# Mutational analysis of a nanobody designed against a UPF0149 family protein

The target was a UPF0149 family protein from Lamprocystis.

Target sequence: MHPHQSGDQNWNQIGQLLEISALSPTPSEAQGILCGLICGGEPHPERVWLNQLLQTPQADPDQTPVLDVAQGSGLIDPRFAAARDGLHALAQRTLDEIQGPDIGFTLLLPADDRPLVERATALYDWIRGFLFALGVLGVSAPDLSAQGREVLSDFATLTRMDLDALSEGEEDEAALAELIEFVWVAAMLIHDERGLPRQEAR

Starting nanobody, numbered sequentially along the chain: QVQLVESGGGLVQAGGSLRLSCAASGSIADALQVGWYRQAPGKQRELVAAIIGDGSPKYADSVKGRFTLSRDNAKNTVYLQMNSLKPEDTAVYYCNVRRSIGYWGQGTQVTVSS

Co-folded model of the target and the binder:
């Protein structure tokens, strides 16, 4: 597990970086998409992810190429350079945790002192992003083991649950903690079935 | 529905070894995760070692190289071999078997004296 300092700034900082994205995803949804690309076996998960998040809508082919921004051309708009750099750091940490020898990875969620409903909503955002990415990759039930199919079914069920029924009691706090554990473990199972072997970063 | 019973904890001198066992009342072969957590006084419970699906064991950085997680599916038992123990390893150790819901044992105390 990496030091806590990144956690103190990650949610709000990533949210600010994502304001430039035409998709306007929440931080949890953005990391969920990245994790789905990684776990689903995308050969270039960070590149695909950054292109989806930082691609400006283009109706005119004469406009400045978005691919230059994605490939490090921060000279066009400093906000795109800052977003690319900050999102790159998140992507590399996430990739290292999922593909590395250490156990577990950290879901990008609001801080533990935030309201239960806010944190549960963020978990659903994460799951939605994960499922979206698997869909883009064409990963579906026939491609998975029985356990993997059960994971997909459980994720879909979780995104449909009524959050208005949650309360700020110890039982619902413990239930959310168990769901968070289930989600990252389940994502790691999908990675074991569909992910690519660890690749050395340069 | 699955009951877990830990054993093998105790008091040991630094540098010593212990082997924890966790007997499950039902099959662990198809669990999403089998593993061990620990909780030291005043600290949050942390994951120590786990097997996800049918993958290789993975370990927390603080125990890597010293602890070995294994399981015997025929006996529905999970083991944690702990070598080169340090005072920092002092904690209650909890067995965990996760399907959709995580099943937990009552915990076994491990105390490492300097």
């Amino acid at each position: 597990m990496h030091p806590h300092q990144s956690g103190d700034q990650n949610w709000n900082q990533i949210g600010q970086l994502l304001e430039i994205s035409a998709l306007s995803p929440t931080p949890s949804e953005a990391q969920g998409i990245l994790c789905g690309l990684i776990c689903g076996g995308e050969p270039h998960p960070e590149r695909v992810w950054l292109n989806q998040l930082l691609q400006t809508p283009q109706a005119d082919p004469d406009q400045t190429p978005v691919l230059d921004v994605a490939q490090g051309s921060g000279l066009i708009d400093p906000r795109f350079a800052a977003a690319r750099d900050g999102l790159h750091a998140l992507a590399q940490r996430t990739l290292d945790e999922i593909q590395g020898p250490d156990i577990g990875f950290t879901l990008l969620l609001p801080a533990d002192d935030r309201p239960l409903v806010e944190r549960a909503t963020a978990l659903y955002d994460w799951i939605r992003g994960f499922l979206f990415a698997l869909g883009v990759l064409g990963v579906s039930a026939p491609d998975l083991s029985a356990q993997g199919r059960e994971v997909l079914s459980d994720f879909a069920t979780l995104t449909r649950m009524d959050l208005d029924a949650l309360s700020e009691g110890e039982e619902d706090e413990a239930a959310l903690a168990e769901l968070i554990e289930f989600v990252w473990v389940a994502a790691m199972l999908i990675h074991d079935e569909r992910g690519l072997p660890r690749q050395e970063a340069r | 529905q699955v009951q877990l019973v830990e054993s093998g904890g105790g008091l040991v001198q630094a540098g010593g070894s212990l082997r924890l066992s966790c007997a499950a009342s039902g099959s662990i072969a198809d669990a999403l995760q089998v593993g061990w957590y620990r909780q030291a006084p005043g600290k949050q419970r942390e994951l120590v070692a786990a097997i996800i699906g049918d993958g290789s064991p993975k370990y927390a950085d603080s125990v890597k190289g010293r602890f070995t997680l294994s399981r015997d599916n025929a006996k529905n038992t999970v083991y944690l071999q702990m070598n080169s123990l340090k005072p920092e390893d002092t904690a209650v150790y909890y067995c965990n078997v996760r399907r959709s819901i995580g099943y937990w044992g009552q915990g076994t105390q491990v105390t490492v004296s300097s």

All structures and binding effects described here were predicted by computation rather than measured.

## The binder's CDR loops and the target's helices

The first variant made the CDR1 mutation L32->Y, replacing a leucine that lay against target F182 and L189. It was predicted to be neutral, and the starting design remained the running best. Tyrosine kept those contacts, reached target Q147 and V151 and hydrogen-bonded to target E150, but binder S100 lost its hydrogen bond to target D154. Gain and loss may have cancelled.

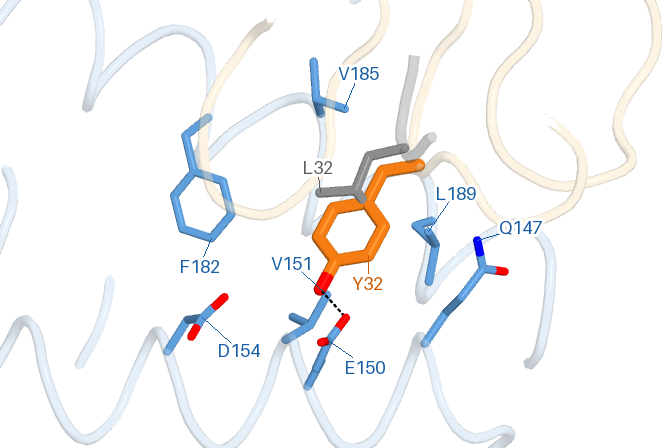
L32->Y near target E150, F182 and L189, with the old side chain gray, the new one orange and target residues blue. In every panel, a dashed line is a polar contact in that particular model; the text follows the consensus of the predictions, so the two can differ.

The next variant combined D30->N, G53->R, K58->R and R98->Y. Binder D30 had hydrogen-bonded to target Q147 through its backbone, G53 had grazed target Q147 and L189, and K58 had rested on target I103. In CDR3, binder R98 had formed a salt bridge with target E178 while lying across E181 and V185. The variant scored far below the running best and had no reliable binding pose. Losing the salt bridge was one plausible cause.

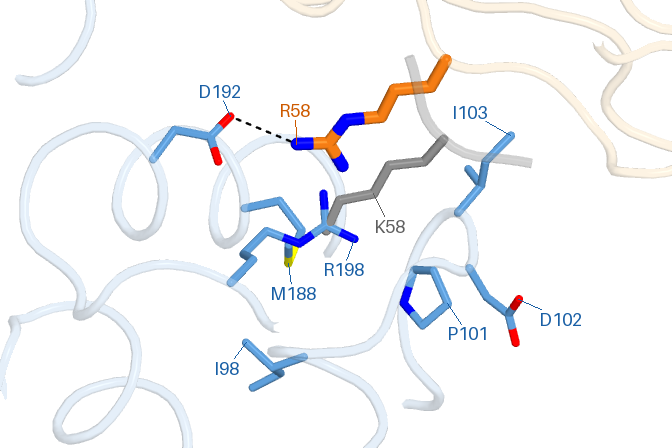
K58->R beside target D102, I103 and R198.

D30->L, L32->D and R98->K again altered the binder's contacts with target Q147, F182 and E178, and came with Y59->M, at a tyrosine on the fringe of target P101, D102 and I103. The set was predicted to be strongly deleterious, and no dependable complex emerged. Placing a charged aspartate against target F182 and L189 was probably costly.

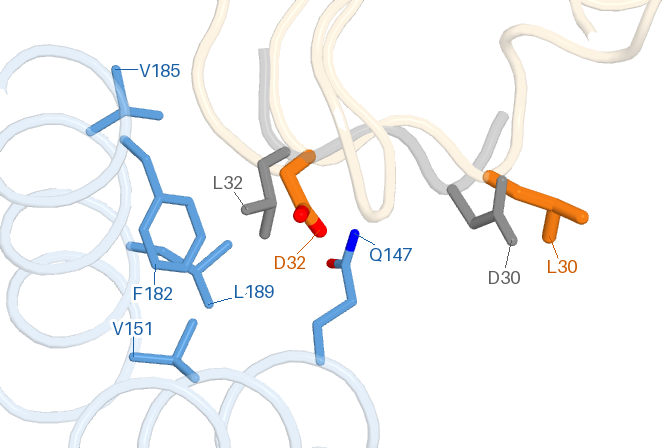
D30->L and L32->D, overlaid on the earlier pose, near target Q147, F182 and L189.

A50->M and K58->W enlarged binder residues that sat on target I103. With them came R98->K at the salt bridge and G102->V, at a glycine just reaching target E178. This variant ranked much lower, with its placement unresolved. The larger side chains may have crowded the interface, and lysine, although positive, lacks arginine's broad hydrogen-bonding head.

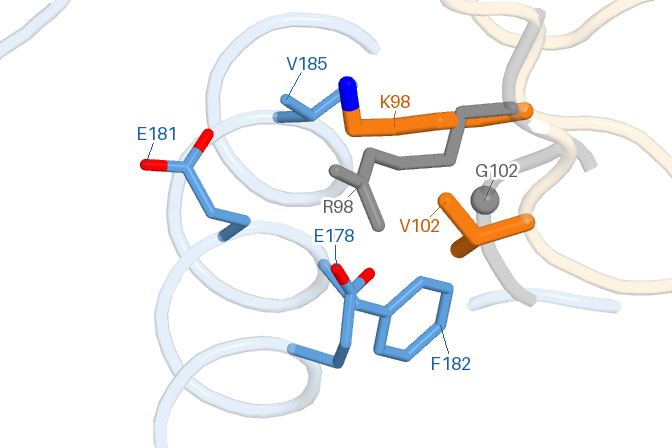
R98->K and G102->V, superposed on the earlier pose, with target E178, E181 and V185.

L32->V shortened the binder's contact with target F182 and L189, G53->I added bulk near target Q147 and L189, and D54->K reversed a negative charge close to target D192. Together they were expected to hurt severely. No convincing pose was found, so any benefit from relieving the repulsion was apparently outweighed.

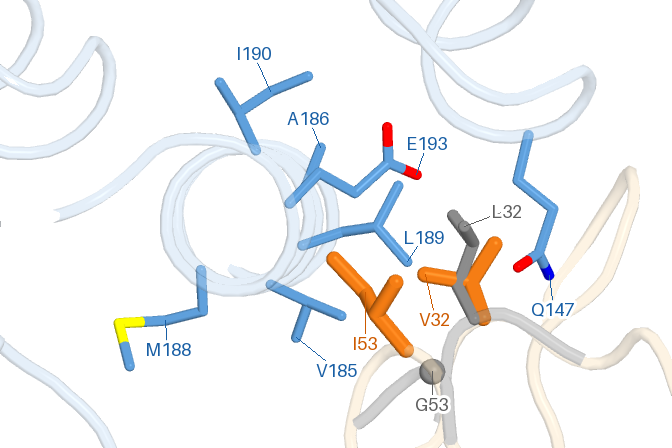
L32->V and G53->I, placed in the earlier pose, near target Q147, V185 and L189.

## CDR2 and CDR3 around target I103 and F182

K58->Q alone removed the charge from the binder lysine resting on target I103. The variant scored level with the running best and was not retained. Glutamine kept the contact and hydrogen-bonded to target R198, while binder R98 exchanged its contact with target V185 for one with F182. The lysine's charge therefore seemed dispensable in this background.

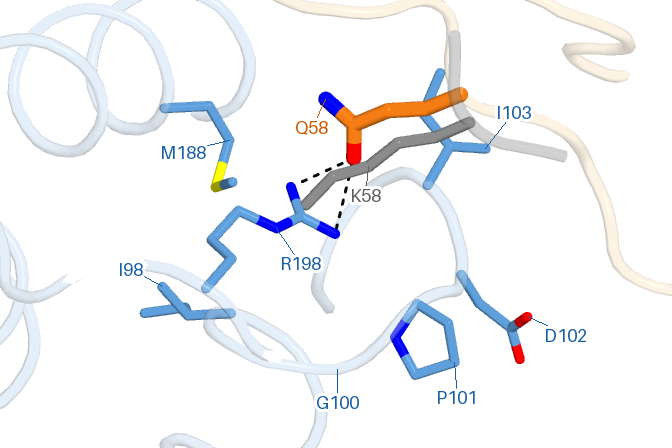
K58->Q next to target I103 and R198.

A50->I enlarged the binder alanine on target I103, R98->N removed the arginine paired with target E178, and R99->Y replaced a residue that only skimmed target F182. The result fell far below the running best and could not be docked with confidence. Asparagine, short and uncharged, could not reproduce the salt bridge, though crowding at position 50 may also have contributed.

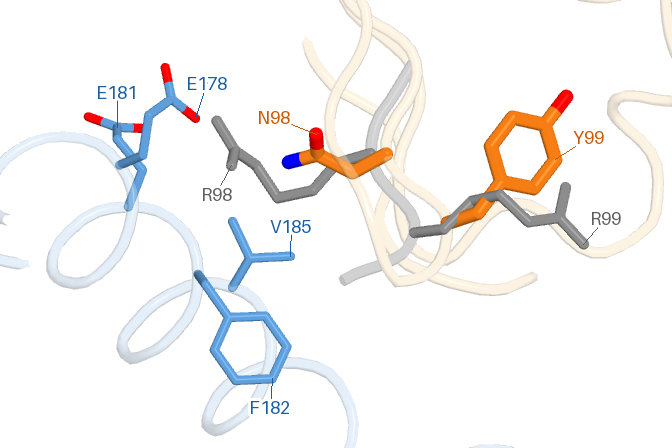
R98->N and R99->Y, mapped onto the earlier pose, by target E178 and F182.

Another variant joined L32->I, at the leucine on target F182 and L189, with G55->S, at the margin of target D192, and S100->Y, at the serine hydrogen-bonded to target D154. It ranked higher and became the running best, carrying all three mutations forward.

Binder I32 added target V185 to its contacts, Y100 lay against target D154, L158 and F182, and S55 stayed peripheral. Binder D54 and G102 gained backbone hydrogen bonds to target D192 and E178, respectively. Fuller coverage of the nonpolar surface around target F182 probably outweighed the serine's lost hydrogen bond, although no mutation was tested separately.

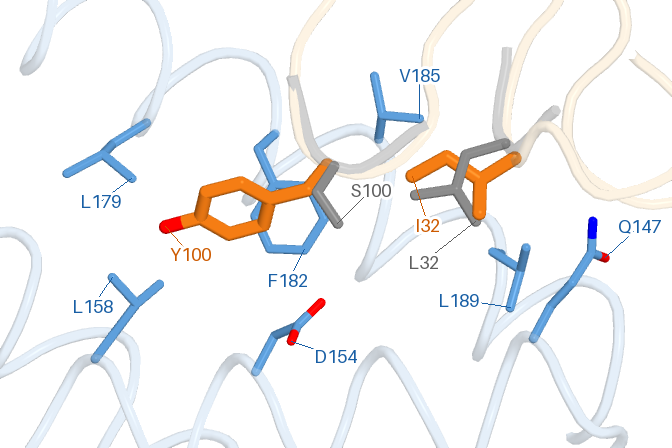
L32->I and S100->Y among target D154, L158, F182, V185 and L189.

## The flanks of CDR2

On this background, I32->M replaced the isoleucine spanning target F182, V185 and L189, and G53->A added a methyl group near target Q147, L189 and D192. K58->I and Y59->L changed binder residues in firm and marginal contact, respectively, with target I103. The combination was predicted to be highly deleterious, leaving no trustworthy pose. Position 53 may need glycine's small size or backbone freedom, but the other mutations obscured the cause.

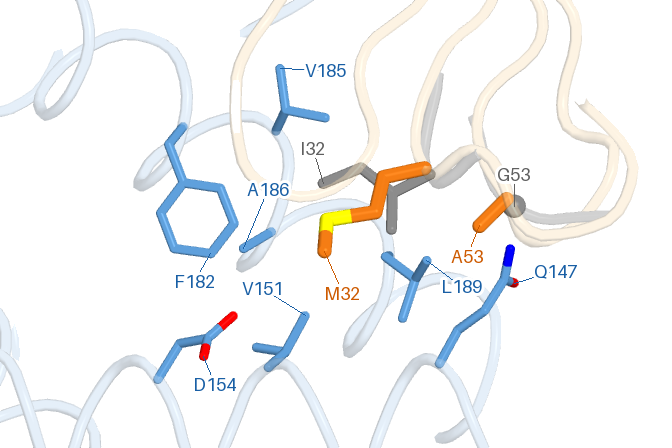
I32->M and G53->A, set into the earlier pose, near target Q147, F182 and L189.

G53->S and Y59->W altered the binder's light contacts around target L189 and I103, while D54->E and G102->E changed residues whose backbones bonded to target D192 and E178. The variant ranked far lower, and its binding mode was uncertain. Both glutamates would have approached acidic target residues, making repulsion a reasonable explanation.

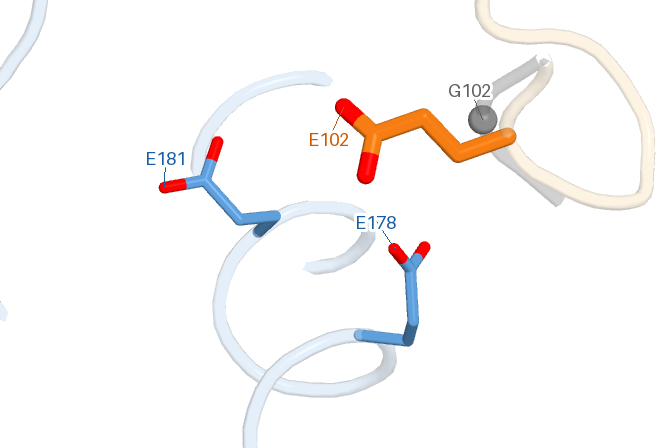
G102->E, overlaid on the earlier pose, facing target E178 and E181.

I52->L reshaped the binder side chain lying on target W184, M188 and L189. It was accompanied by G53->M and S55->I, both at the edge of target D192, and by Y100->A, at the ring covering target D154, L158 and F182. These mutations were expected to hurt greatly, and no credible complex was obtained. Alanine would have left much of the ring's footprint bare, perhaps compounding the loss of the glycine.

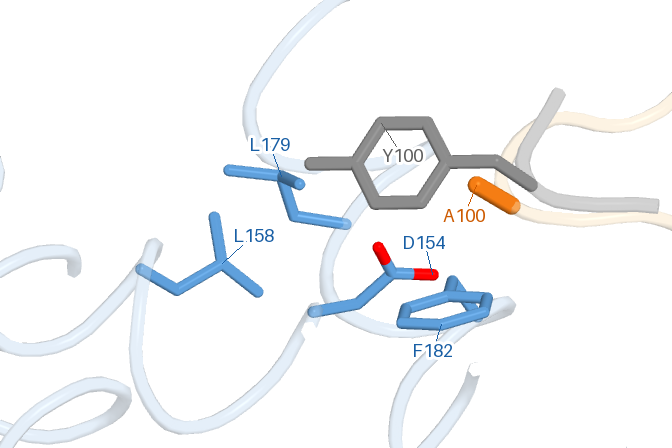
Y100->A, superposed on the earlier pose, opposite target D154, L158 and F182.

A29->V enlarged a binder residue scarcely touching target Q147, while I52->S and Y100->K put polar side chains where the binder had covered target W184, M188, L158 and F182. The variant scored far below the running best, without a well-defined pose. Lysine might have paired with target D154, but weakening both hydrophobic patches probably mattered more.

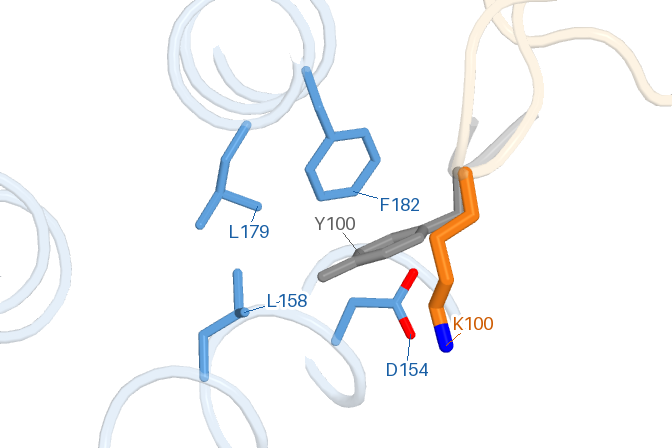
Y100->K near target D154, L158 and F182.

D30->Y and D54->G removed binder aspartates whose backbones bonded to target Q147 and D192. The same variant carried K58->R and Y59->T, at the residues resting on and brushing target I103. It scored above the running best and replaced it, with all four mutations kept.

Both backbone bonds survived, binder S55 settled against target D192, and T59 remained marginal. Binder R58 hydrogen-bonded to the backbone of target G100 and Q199 and contacted target I103, R198 and A201, despite sharing R198's charge. These bonds and the removal of negative charge near an acidic surface could each have contributed. K58->R had also appeared in a much lower-ranking variant, so it did not guarantee a gain.

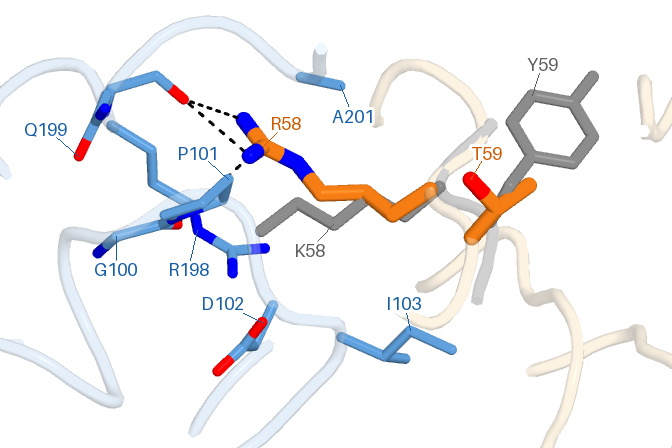
K58->R and Y59->T beside target G100, I103, R198 and Q199.

## CDR1 and its neighbouring contacts

Y30->R changed the binder residue whose backbone bonded to target Q147, G53->T filled space near target L189, and Y100->W enlarged the ring now on target D154 and F182. The set was predicted to be very deleterious and gave no reliable pose. Tryptophan may have been too large, but the outcome also matched that of every other variant replacing binder G53.

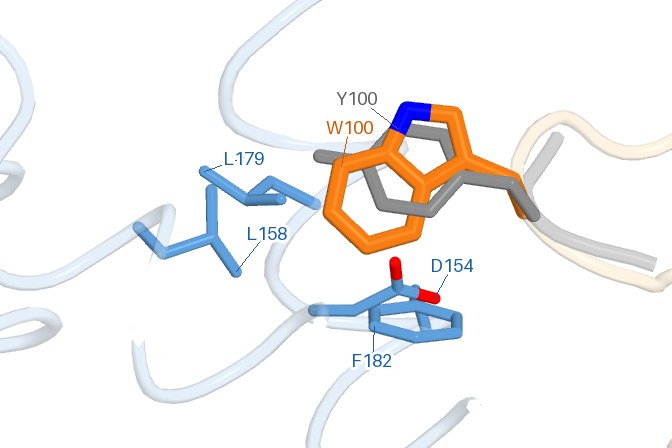
Y100->W, placed in the earlier pose, with target D154, L158 and F182.

Q33->N shortened the binder's contact with target V185, and G54->H added a side chain at the backbone bond to target D192. R58->E replaced the arginine bonded to target G100 and Q199, and I101->F enlarged a residue just touching target E178. This variant ranked much lower and could not be positioned confidently. Glutamate cannot donate hydrogen bonds as arginine does, and it may have been repelled by target D102.

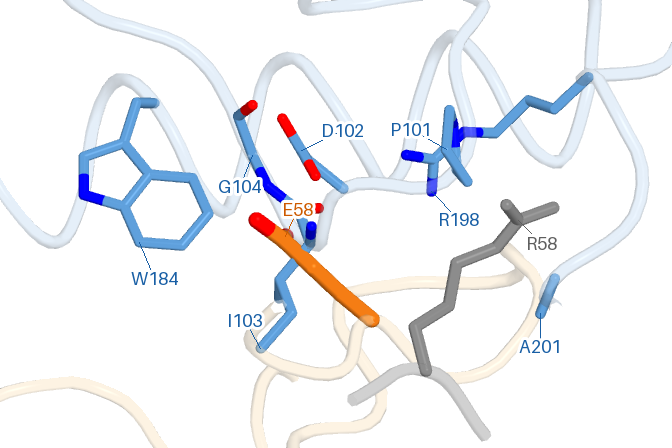
R58->E, mapped onto the earlier pose, near target D102, I103 and R198.

Y30->M, S55->D and R58->Q altered the binder's backbone contact with target Q147, its packing on target D192 and its bonds to target G100 and Q199. They were expected to hurt substantially, and the pose was again unresolved. Because glutamine at position 58 had earlier been neutral relative to lysine, suspicion fell on the aspartate facing target D192, though losing the arginine may have added to the cost.

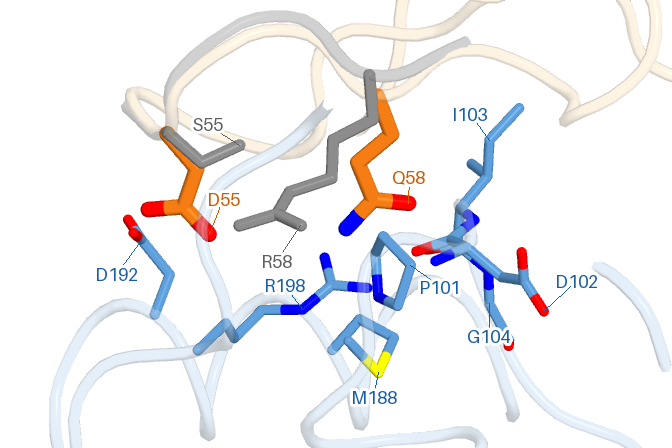
R58->Q and S55->D, overlaid on the earlier pose, near target I103, D192 and R198.

Q33->M alone replaced the binder glutamine lying on target V185. It was predicted to be beneficial and became the running best. Methionine touched the same valine, and binder S55 lost its packing on target D192, so the contacts alone did not explain the gain. A nonpolar side chain of similar length probably suited the valine better than an amide did.

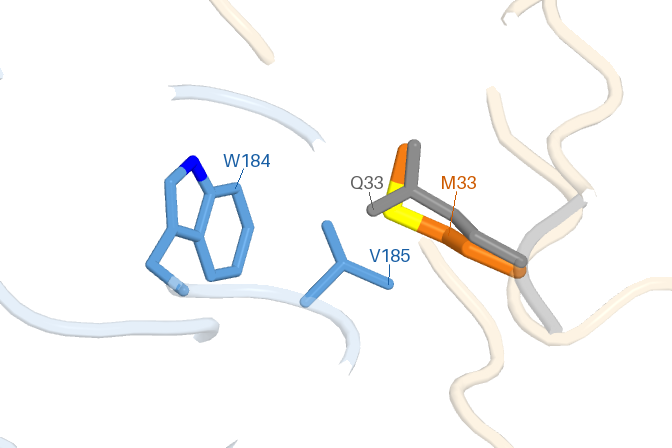
Q33->M beside target W184 and V185.

## The resulting interface

The Q33->M variant was the best design overall, ranking far higher than the start, with a confidently predicted interface. It carried D30->Y, L32->I, Q33->M, D54->G, G55->S, K58->R, Y59->T and S100->Y.

Final sequence: QVQLVESGGGLVQAGGSLRLSCAASGSIAYAIMVGWYRQAPGKQRELVAAIIGGSSPRTADSVKGRFTLSRDNAKNTVYLQMNSLKPEDTAVYYCNVRRYIGYWGQGTQVTVSS

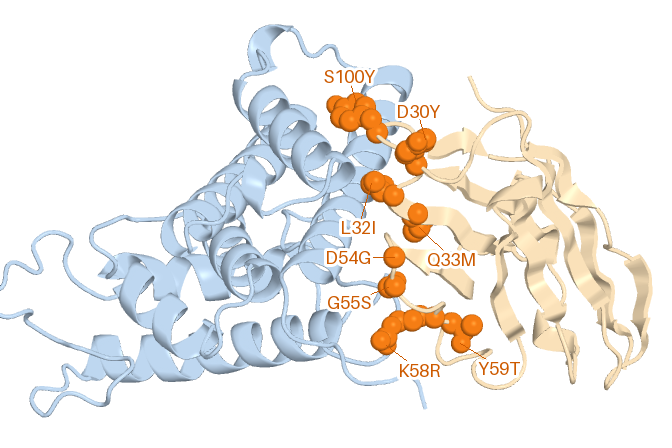
The final complex, with the target pale blue, the binder pale orange and side chains differing from the start as orange spheres.

The predictions favored hydrophobic coverage of the target helix bearing F182, W184, V185, M188 and L189. Binder I32, M33 and I52 supplied aliphatic side chains, and Y100 laid an aromatic ring against target D154, L179 and F182. Of the retained mutations, only Q33->M was tested alone. In the binder framework, L47 covered target I103 and W184, and Y37 hydrogen-bonded to target E181; neither was varied.

Around this core, the predictions favored arginine at binder position 98, paired with target E178, and at position 58, bonded to the backbone of target G100, P101 and Q199. Backbone hydrogen bonds linked binder Y30 and A31 to target Q147, binder G54 to target D192, and binder G102 to target E178.

The predictions disfavored variants that replaced binder G53 or R98, enlarged A50, put polar residues at positions 32 or 52, or introduced acidic side chains near target E178 or D192. These warnings came from combined mutations and remained inferences. Overall, the modelled target preferred a close-fitting nonpolar centre, glycines at binder positions 53 and 102, and little negative charge facing its acidic rim.